Side-chain substitutions in an antibody Fv modelled against a thioesterase superfamily protein

The site on this thioesterase superfamily protein from Gammaproteobacteria posed a problem of mixed chemistry. Across its strands and loops, arginines and lysines lay among glutamates and nonpolar side chains, so a binder had to accommodate both signs of charge while covering hydrophobic surface. All structures and effects on binding described here were computed, and none was measured.

Target sequence: MKYYSRRVIKPEDLNPGQSLFGGRLLSWLDEEAGIFAACQMGSHQLVTRQIRDITFHRPGRQGEVIEFGLALTHTGRTAVTVRCEVRNKQSLAVLATVEAMVFVNLDANGRPSPHKLAPGRRANRVSTPDRKPGL

Starting Fv: VH: DVQLQESGPSLVKPSQTLSLTCSVTGDSISDGYWSWIRKFPGNRLEYMGYVDDDGDTYYNPSLKSRISITRDTSKNQYYLDLNSVTTEDTATYYCANLDENYWGQGTLVTVSA VL: DIVLTQSPATLSVTPGNSVSLSCRASQSVSFFLHWYQQKSHESPRLLIKAAKTLESGIPSRFSGSGSGTDFTLSINSVETEDFGMYFCQQSIILPYTFGGGTKLEIK

Folding the sequences together gives this model.
């Protein structure tokens, strides 16, 4: 599982209890996993079909940098399933997991359409942008 | 096929610096978390720390300020330096990426006068 | 640090029999508990990820169970290639920690 993107938890992302709002985190998860799934399928249009087994293990706090771990766990004819893990970049403490996010490739008419991945294939490695030099 | 290979001296004298290299092939160390783990005589494993994709580090507090983990992305290598070693630092040292389940073969380092 | 306590320290078994290995955490690790096998002169081999998920290429006779503080690795019908050391490892918080190990040996 590789960790692809990072976000800073900002004041506007908090619930009244001063922790990361679960709905905000879920919106980020859907976005990041959707981009990952689109890249894996070679898709121009997709839809989130299902999100299963979300567990919030630890609250996120303002100023924390979090990162999104993503891996393909299943590849069907028109869909892929992605497992997600969100953790603090500094401490590696896990904030949330999603066991299965299912994305469906769509044709121009919005109907399910075959993608380019073979069924059951593991996630391909995706190169990240060039890294900053060490400090 | 990803391979991690530890290299360095097998014998270090007390008070010296233990220095090891992990050479990585098949994947880039520019991404992810690249760790050092050691196994003492008697089968006790200790997580030592990592260097990440930004060059930031984490060090186990048990090693205090004796540990340094650095990298060279142009060589696709990362390094362990452990200062002021004693006989208690005798162990098999592994480089690893636990997120990807990559492990080196391990190298035994003996600290002895 | 989270202490992982493995028991028993040594387990003698006749091939063909089934065994269970225990790992207990000093505080909850949720399901972020992993099982490794290590044979002499080899690196650790991941068997079970996240308490229950069998790693690719690992025989189905291996299984994991538990969550929170109490975890079990089960080997159904032990084979001669299964003898060696078994470690649990937690990844809920840094520093990651390992159990003291269970040696599985022929009876």
């Amino acid at each position: 599982m590789k960790y692809y993107s990072r976000r800073v938890i900002k004041p506007e992302d908090l619930n009244p209890g001063q922790s990361l709002f679960g709905g905000r985190l879920l919106s980020w998860l859907d976005e990041e996993a959707g981009i990952f799934a689109a890249c894996q399928m070679g898709s121009h249009q997709l839809v989130t079909r299902q999100i299963r087994d979300i567990t919030f293990h630890r609250p996120g706090r303002q100023g924390e940098v979090i990162e999104f771990g993503l891996a393909l766990t299943h590849t069907g004819r028109t869909a892929v399933t992605v497992r997600c893990e969100v953790r603090n970049k500094q401490s590696l403490a896990v904030l949330a997991t999603v066991e299965a996010m299912v994305f469906v490739n769509l044709d121009a008419n919005g109907r399910p359409s075959p993608h380019k991945l073979a069924p059951g294939r593991r996630a391909n490695r995706v190169s990240t942008p060039d890294r900053k030099p060490g400090l | 096929d990803v391979q991690l290979q530890e290299s360095g001296p097998s014998l270090v004298k007390p008070s010296q610096t233990l220095s090891l290299t992990c050479s990585v092939t098949g994947d880039s160390i520019s991404d992810g978390y690249w760790s050092w783990i050691r196994k003492f005589p008697g089968n006790r494993l200790e997580y030592m720390g990592y260097v990440d994709d930004d060059g930031d580090t984490y060090y186990n507090p048990s090693l205090k300020s004796r540990i340094s983990i650095t990298r060279d992305t142009s060589k696709n290598q990362y390094y362990l330096d452990l200062n002021s070693v004693t006989t208690e630092d005798t162990a098999t040292y592994y480089c690893a990426n636990l997120d990807e389940n990559y492990w080196g073969q391990g190298t035994l380092v003996t600290v002895s006068a | 640090d989270i202490v992982l306590t493995q028991s028993p320290a040594t387990l003698s078994v006749t091939p063909g029999n089934s065994v269970s290995l225990s790992c207990r955490a000093s505080q909850s690790v949720s399901f972020f508990l992993h099982w490794y096998q290590q044979k002499s002169h080899e690196s650790p081999r991941l068997l079970i990820k996240a308490a229950k998920t069998l790693e690719s290429g690992i025989p189905s006779r291996f299984s994991g169970s538990g969550s929170g503080t109490d975890f079990t690795l089960s080997i159904n019908s032990v084979e001669t290639e299964d003898f060696g050391m078994y470690f649990c490892q937690q990844s809920i918080i840094l520093p990651y920690t390992f159990g003291g190990g269970t040696k599985l040996e022929i009876k």

Binder residues carry H: for the heavy chain or L: for the light chain, and target residues have no prefix. Numbering is sequential along each chain and follows no antibody scheme. Each candidate was built from, and compared with, the current lead, initially the starting Fv.

1. H:I29Q in CDR-H1 was predicted to be severely damaging. The isoleucine had made no consistent contact with the target, and the candidate could not be placed reliably, so contacts offered no explanation. A hydrophobic residue here often anchors the loop within its own domain, which a polar glutamine might do poorly.

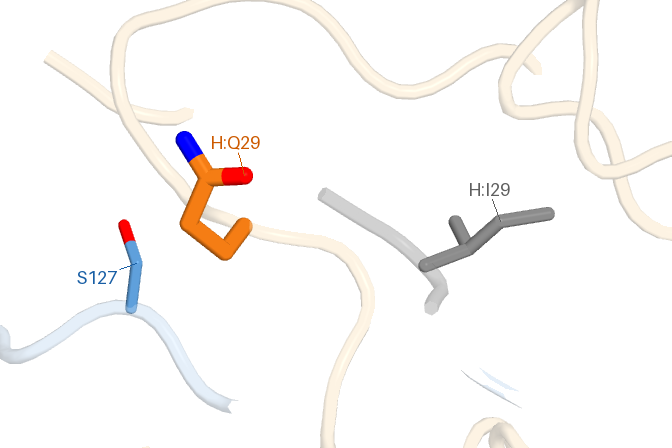
H:I29Q near target S127, with the candidate overlaid on the earlier pose, the old side chain gray, the new one orange and the target blue. Only one of the repeated predictions is pictured each time, with dashes for its possible hydrogen bonds; the text goes by what most predictions agree on, which may be fewer bonds.

2. H:D52F in CDR-H2 was expected to hurt binding. The aspartate had formed a salt bridge with K89, whereas the binding mode with phenylalanine was uncertain. Exchanging a small counter-charge for a bulky neutral ring plausibly suited this basic patch badly.

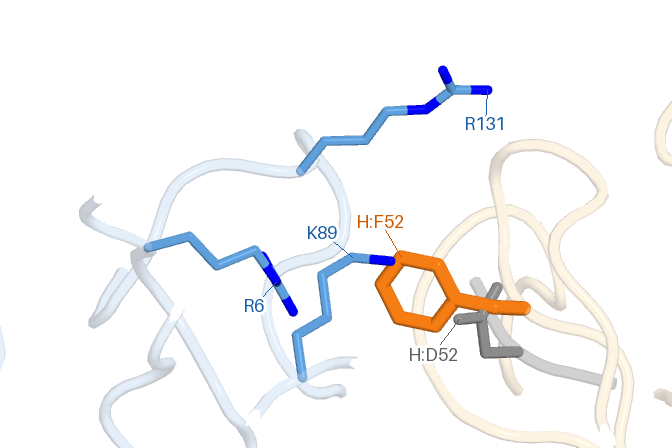
H:D52F with target R6, K89 and R131.

3. Together, H:Y33L, H:D54N and L:S30H were predicted to be damaging. H:Y33 in CDR-H1 had hydrogen-bonded to E67 and K89 and rested against E67, R87 and L92. H:D54 in CDR-H2 had paired with K89, and L:S30 in CDR-L1 had only grazed H57. The candidate lacked both the tyrosine hydroxyl and the aspartate charge, but it had no dependable pose, and no single substitution could be blamed.

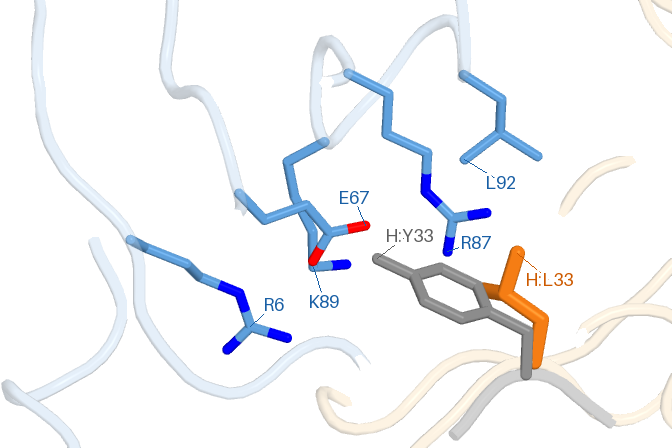
H:Y33L with target R6, E67, R87, K89 and L92.

4. H:D53L in CDR-H2 was predicted to be advantageous, and it became part of the current lead. Salt bridges to R6 and K89 gave way to leucine lying against R6. The H:D27 salt bridge to R125 and the H:Y33 hydrogen bond to K89 also disappeared, so the contacts did not readily explain the gain. With H:D52 and H:D54 already beside K89, a third consecutive carboxylate may have added more repulsion and desolvation cost than attraction.

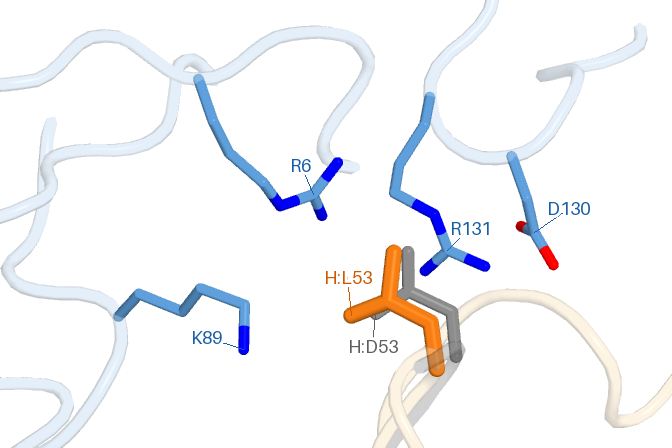
H:D53L with target R6, K89, D130 and R131.

5. L:L94G in CDR-L3 was expected to help and was carried forward. Leucine had leaned on S91 and L92, while glycine made a main-chain hydrogen bond to the backbone of S91. Removing the side chain may have let the two loops approach more closely. The pose shifted as well. H:D31 gained contact and a salt bridge with K2, H:D27 lost its bridge to that lysine, and H:Y33 left E67 to hydrogen-bond with the Y3 backbone.

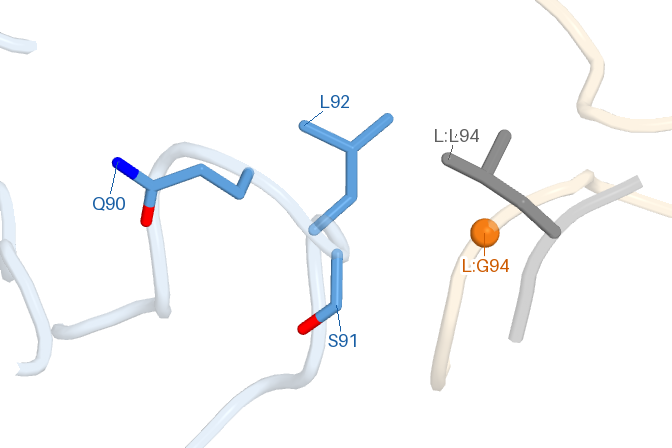
L:L94G with target Q90, S91 and L92.

6. For H:Y33K, the prediction was strongly damaging. Tyrosine had contacted Y3 and bonded to its backbone. Lysine instead formed a salt bridge with E67 and lay against L92 and R87, close to the arginine's positive charge. In the shifted pose, new contacts with K89 and R6 came with losses that included the H:Y50 hydrogen bond to R87 and the H:D31 contact with K2. In this setting, repulsion from R87 and separation from Y3 may have outweighed the new ion pair.

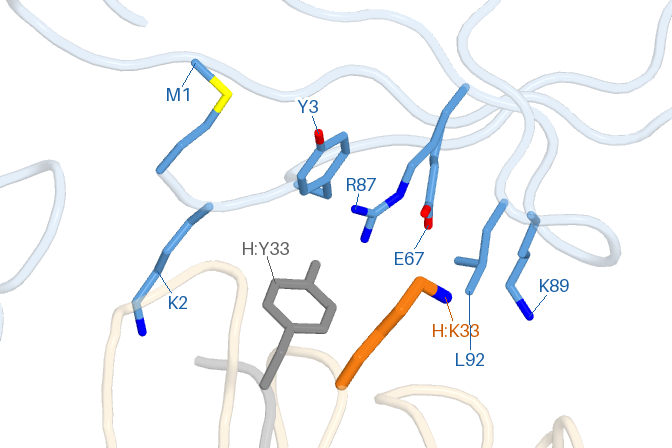
H:Y33K with target Y3, E67, R87 and L92 among the residues shown.

7. L:S30L in CDR-L1 was expected to hurt considerably. Serine had scarcely reached H57, and leucine made fuller contact with it. That added contact did not account for the decline, although a small polar residue may suit this edge of the interface better than a hydrophobic one.

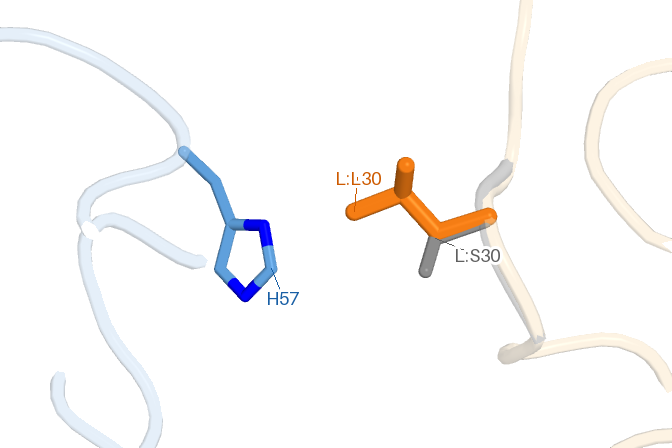
L:S30L beside target H57, with the old binder overlaid on the new pose.

8. L:S30V was predicted to be damaging too, though less so than leucine. Valine likewise turned a glancing approach to H57 into direct contact. Both results were consistent with a cost for nonpolar bulk here that grew with size.

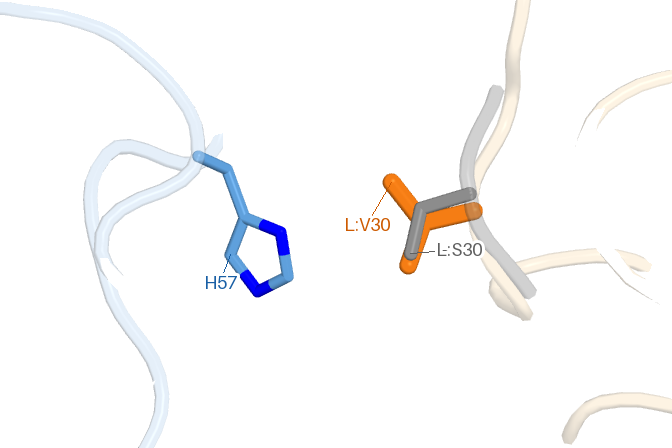
L:S30V beside target H57.

9. L:G94F was predicted to be highly damaging. Glycine had supported the backbone hydrogen bond with S91, and no trustworthy pose emerged with phenylalanine. Taken with the earlier gain from removing leucine, this suggested little room for a large side chain against the target loop.

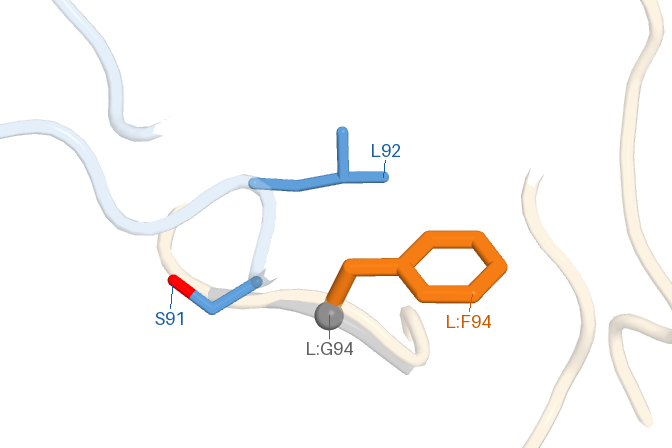
L:G94F near target S91 and L92, with the candidate overlaid on the earlier pose.

10. H:Y50E in CDR-H2 was expected to hurt. Tyrosine had hydrogen-bonded to R87 and covered L92, but glutamate only brushed them and formed no salt bridge. The pose moved, adding contacts of H:Y33 with R87, H:D54 with K89 and H:Y58 with S91, while breaking the H:Y33 bond to Y3. The ring's reach and nonpolar face apparently mattered more than a charge complementary to R87.

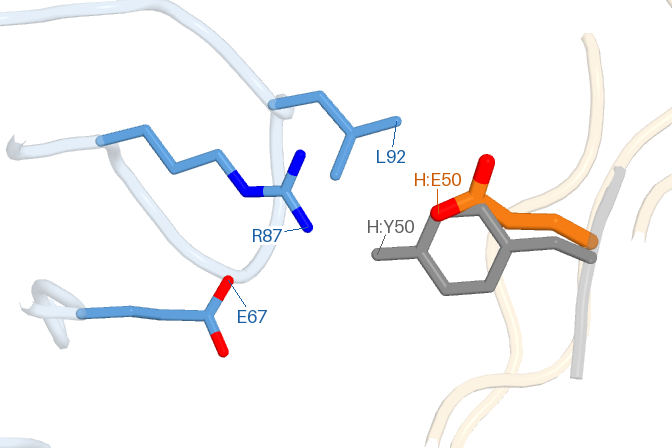
H:Y50E with target E67, R87 and L92.

11. The combination of H:Y33K, H:L53R and L:S91T was predicted to be advantageous, and all three entered the current lead. H:K33 gave up the tyrosine's backbone hydrogen bond but stayed against Y3 and formed a salt bridge with E67. H:R53 lay against Y4, where leucine had just skimmed Y3. In CDR-L3, L:T91 hydrogen-bonded to R87 through its backbone, replacing serine's marginal contact with V94. The shifted pose brought L:F32 onto E85 and removed the H:D31 contact with K2 and the H:Y50 bond to R87. Unlike in candidate 6, the lysine reached E67 without crowding R87. Its value therefore seemed to depend on its partners, though their individual contributions were not separated.

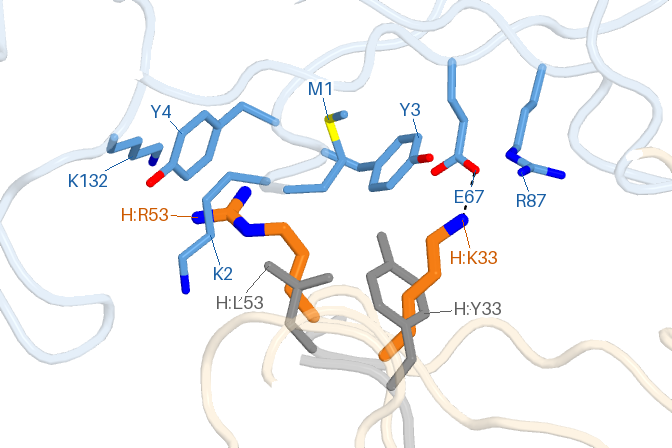
H:Y33K and H:L53R with target Y3, Y4, E67 and R87 among the residues shown.

12. H:R53F was expected to hurt. Arginine had rested on Y4, whereas phenylalanine contacted R6, and H:D56 gained a salt bridge to R6. Leucine had improved on aspartate here in an earlier background, so nonpolar character alone was an unlikely cause. Loss of the Y4 contact, which a long flexible side chain could reach, was more plausible.

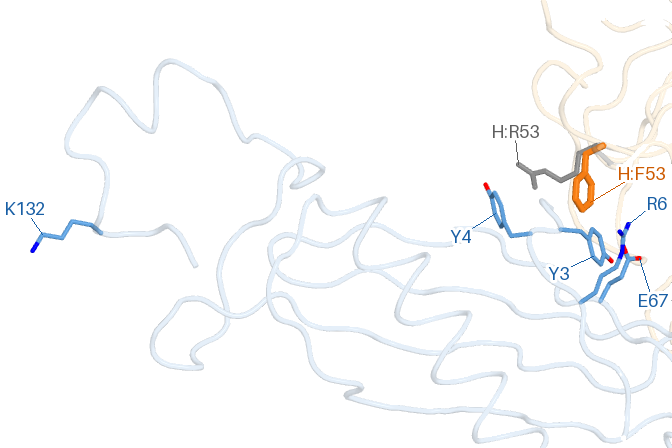
H:R53F with target Y3, Y4, R6, E67 and K132.

13. L:I93P in CDR-L3 was predicted to be very damaging. Isoleucine had sat against A93, but the Fv now adopted a different pose, with proline against Q45 and G110. Proline restricts the backbone and lacks an amide hydrogen, so it may have distorted a stretch whose flanking residues both bonded to the target's main chain.

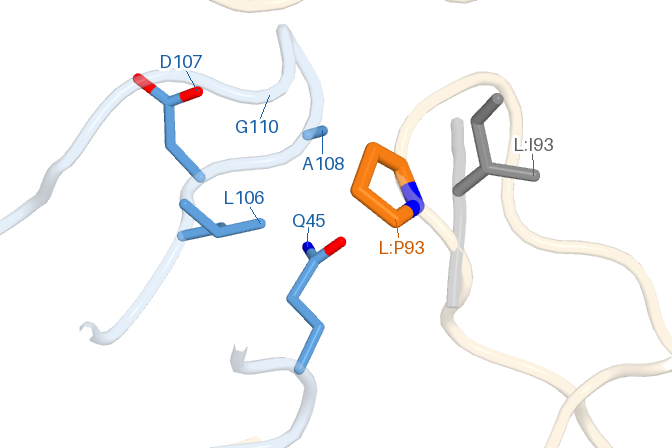
L:I93P with target Q45, L106, D107, A108 and G110, with the old binder overlaid on the new pose.

14. H:D52P was expected to hurt greatly. Aspartate had paired with K89 despite lying near the like charge of E67, and proline kept no lasting target contact. As the pose shifted, the Y3, Y4 and E85 contacts of H:K33, H:R53 and L:F32, respectively, were lost. L:S30 gained a hydrogen bond to H57, but H:K33 moved against R87. Losing the K89 bridge, perhaps compounded by a change in loop shape, was a likely cause.

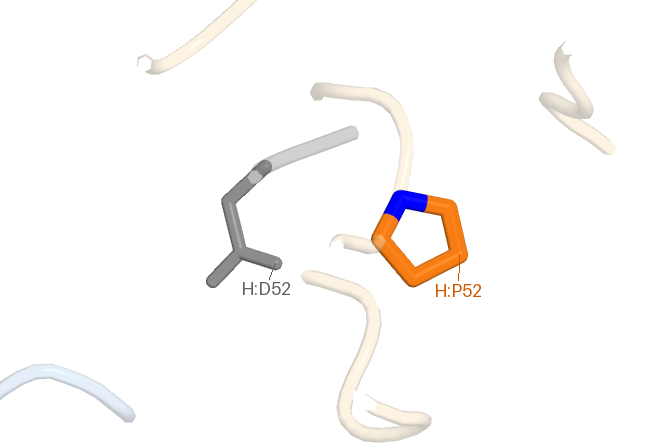
H:D52P, with the old binder overlaid on the new pose and no target residue near enough to draw.

15. H:D52E, L:F32Y and L:G94S were jointly predicted to be severely damaging. The original residues had supplied, in order, the K89 salt bridge, contacts with E85, V94 and T97, and the backbone bond to S91. Each substitution added little bulk, yet the candidate could not be positioned with confidence. Tight geometry at one or more positions was possible, but the responsible change remained unknown.

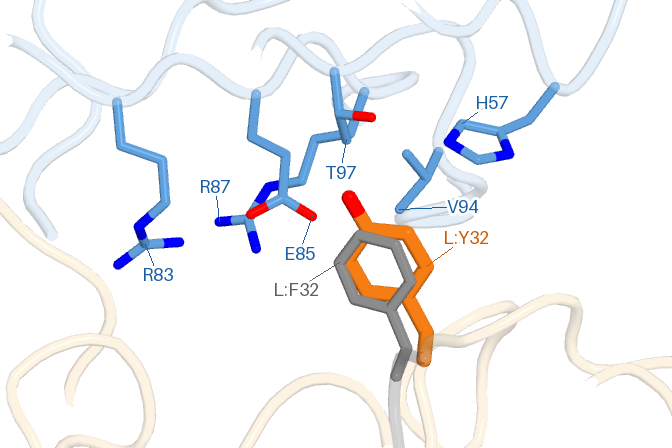
L:F32Y with target H57, R83, E85, R87, V94 and T97.

16. L:F32L in CDR-L1 was expected to hurt markedly. Phenylalanine had spanned E85, V94 and T97, and leucine retained only V94. The L:T91 bond to R87 was lost, while H:K33 and H:R53 approached the like charges of R87 and R6. The broad ring probably covered this surface and steadied the pose in a way that leucine could not.

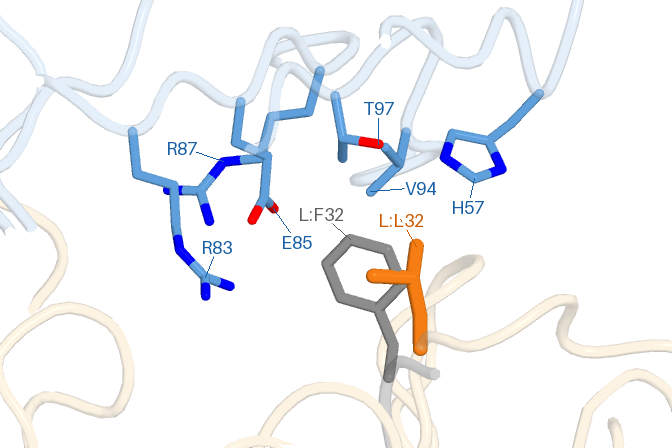
L:F32L with target H57, R83, E85, R87, V94 and T97.

17. H:Y102D in CDR-H3 was predicted to be tolerated, with essentially no change, and was not retained. Neither residue contacted the target consistently, which fitted a position now outside the interface. H:R53 left Y4 and approached R6 without an evident net effect, a caution against giving the Y4 contact too much weight.

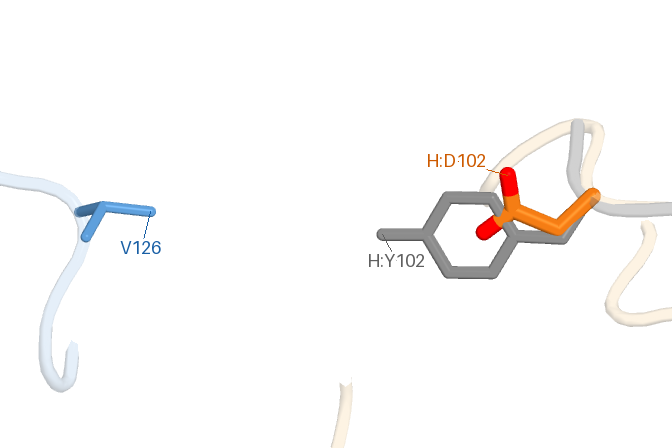
H:Y102D near target V126.

The best design overall was candidate 11, which differed from the start by H:Y33K, H:D53R, L:S91T and L:L94G. Its predicted binding was far better than that of the starting Fv, and its interface was modelled with confidence.

Final Fv: VH: DVQLQESGPSLVKPSQTLSLTCSVTGDSISDGKWSWIRKFPGNRLEYMGYVDRDGDTYYNPSLKSRISITRDTSKNQYYLDLNSVTTEDTATYYCANLDENYWGQGTLVTVSA VL: DIVLTQSPATLSVTPGNSVSLSCRASQSVSFFLHWYQQKSHESPRLLIKAAKTLESGIPSRFSGSGSGTDFTLSINSVETEDFGMYFCQQTIIGPYTFGGGTKLEIK

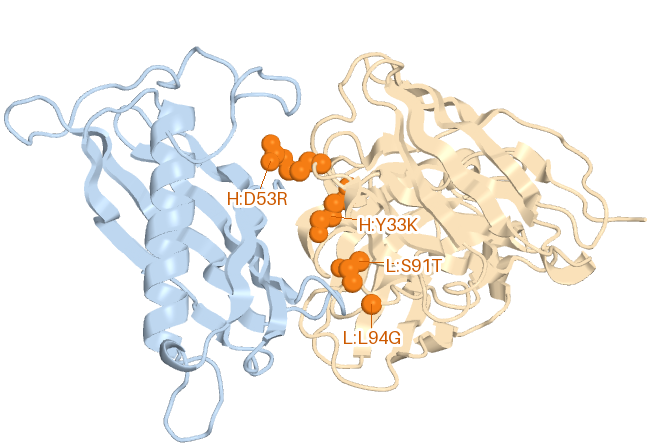
The final complex, with the target pale blue, the binder pale orange and side chains that differ from the start shown as orange spheres.

The predictions favored a binder that met the target's S91–V94 loop closely. L:G94 and L:I92 bonded backbone to backbone with S91 and V94, L:I93 contacted A93, and the rings of H:Y50, H:Y58 and L:Y96 surrounded L92. Beside this loop, L:F32 covered E85, V94 and T97, while L:Y96 and the L:T91 backbone hydrogen-bonded to R87. Of these positions, the candidates most directly supported glycine at L:94, phenylalanine at L:32 and tyrosine at H:50.

Charge was favored only in particular places. Aspartates at H:52 and H:56 paired with K89 and one at H:54 with R6, although only H:52 was tested alone. Aspartate was disfavored at H:53, where arginine finally lay against Y4. Lysine at H:33 paired with E67 but was favored only in the company of H:R53 and L:T91. The predictions argued against large side chains at L:94, hydrophobic bulk at L:30, proline at L:93 or H:52, glutamine at H:29, and poses that pressed a positive charge against R87.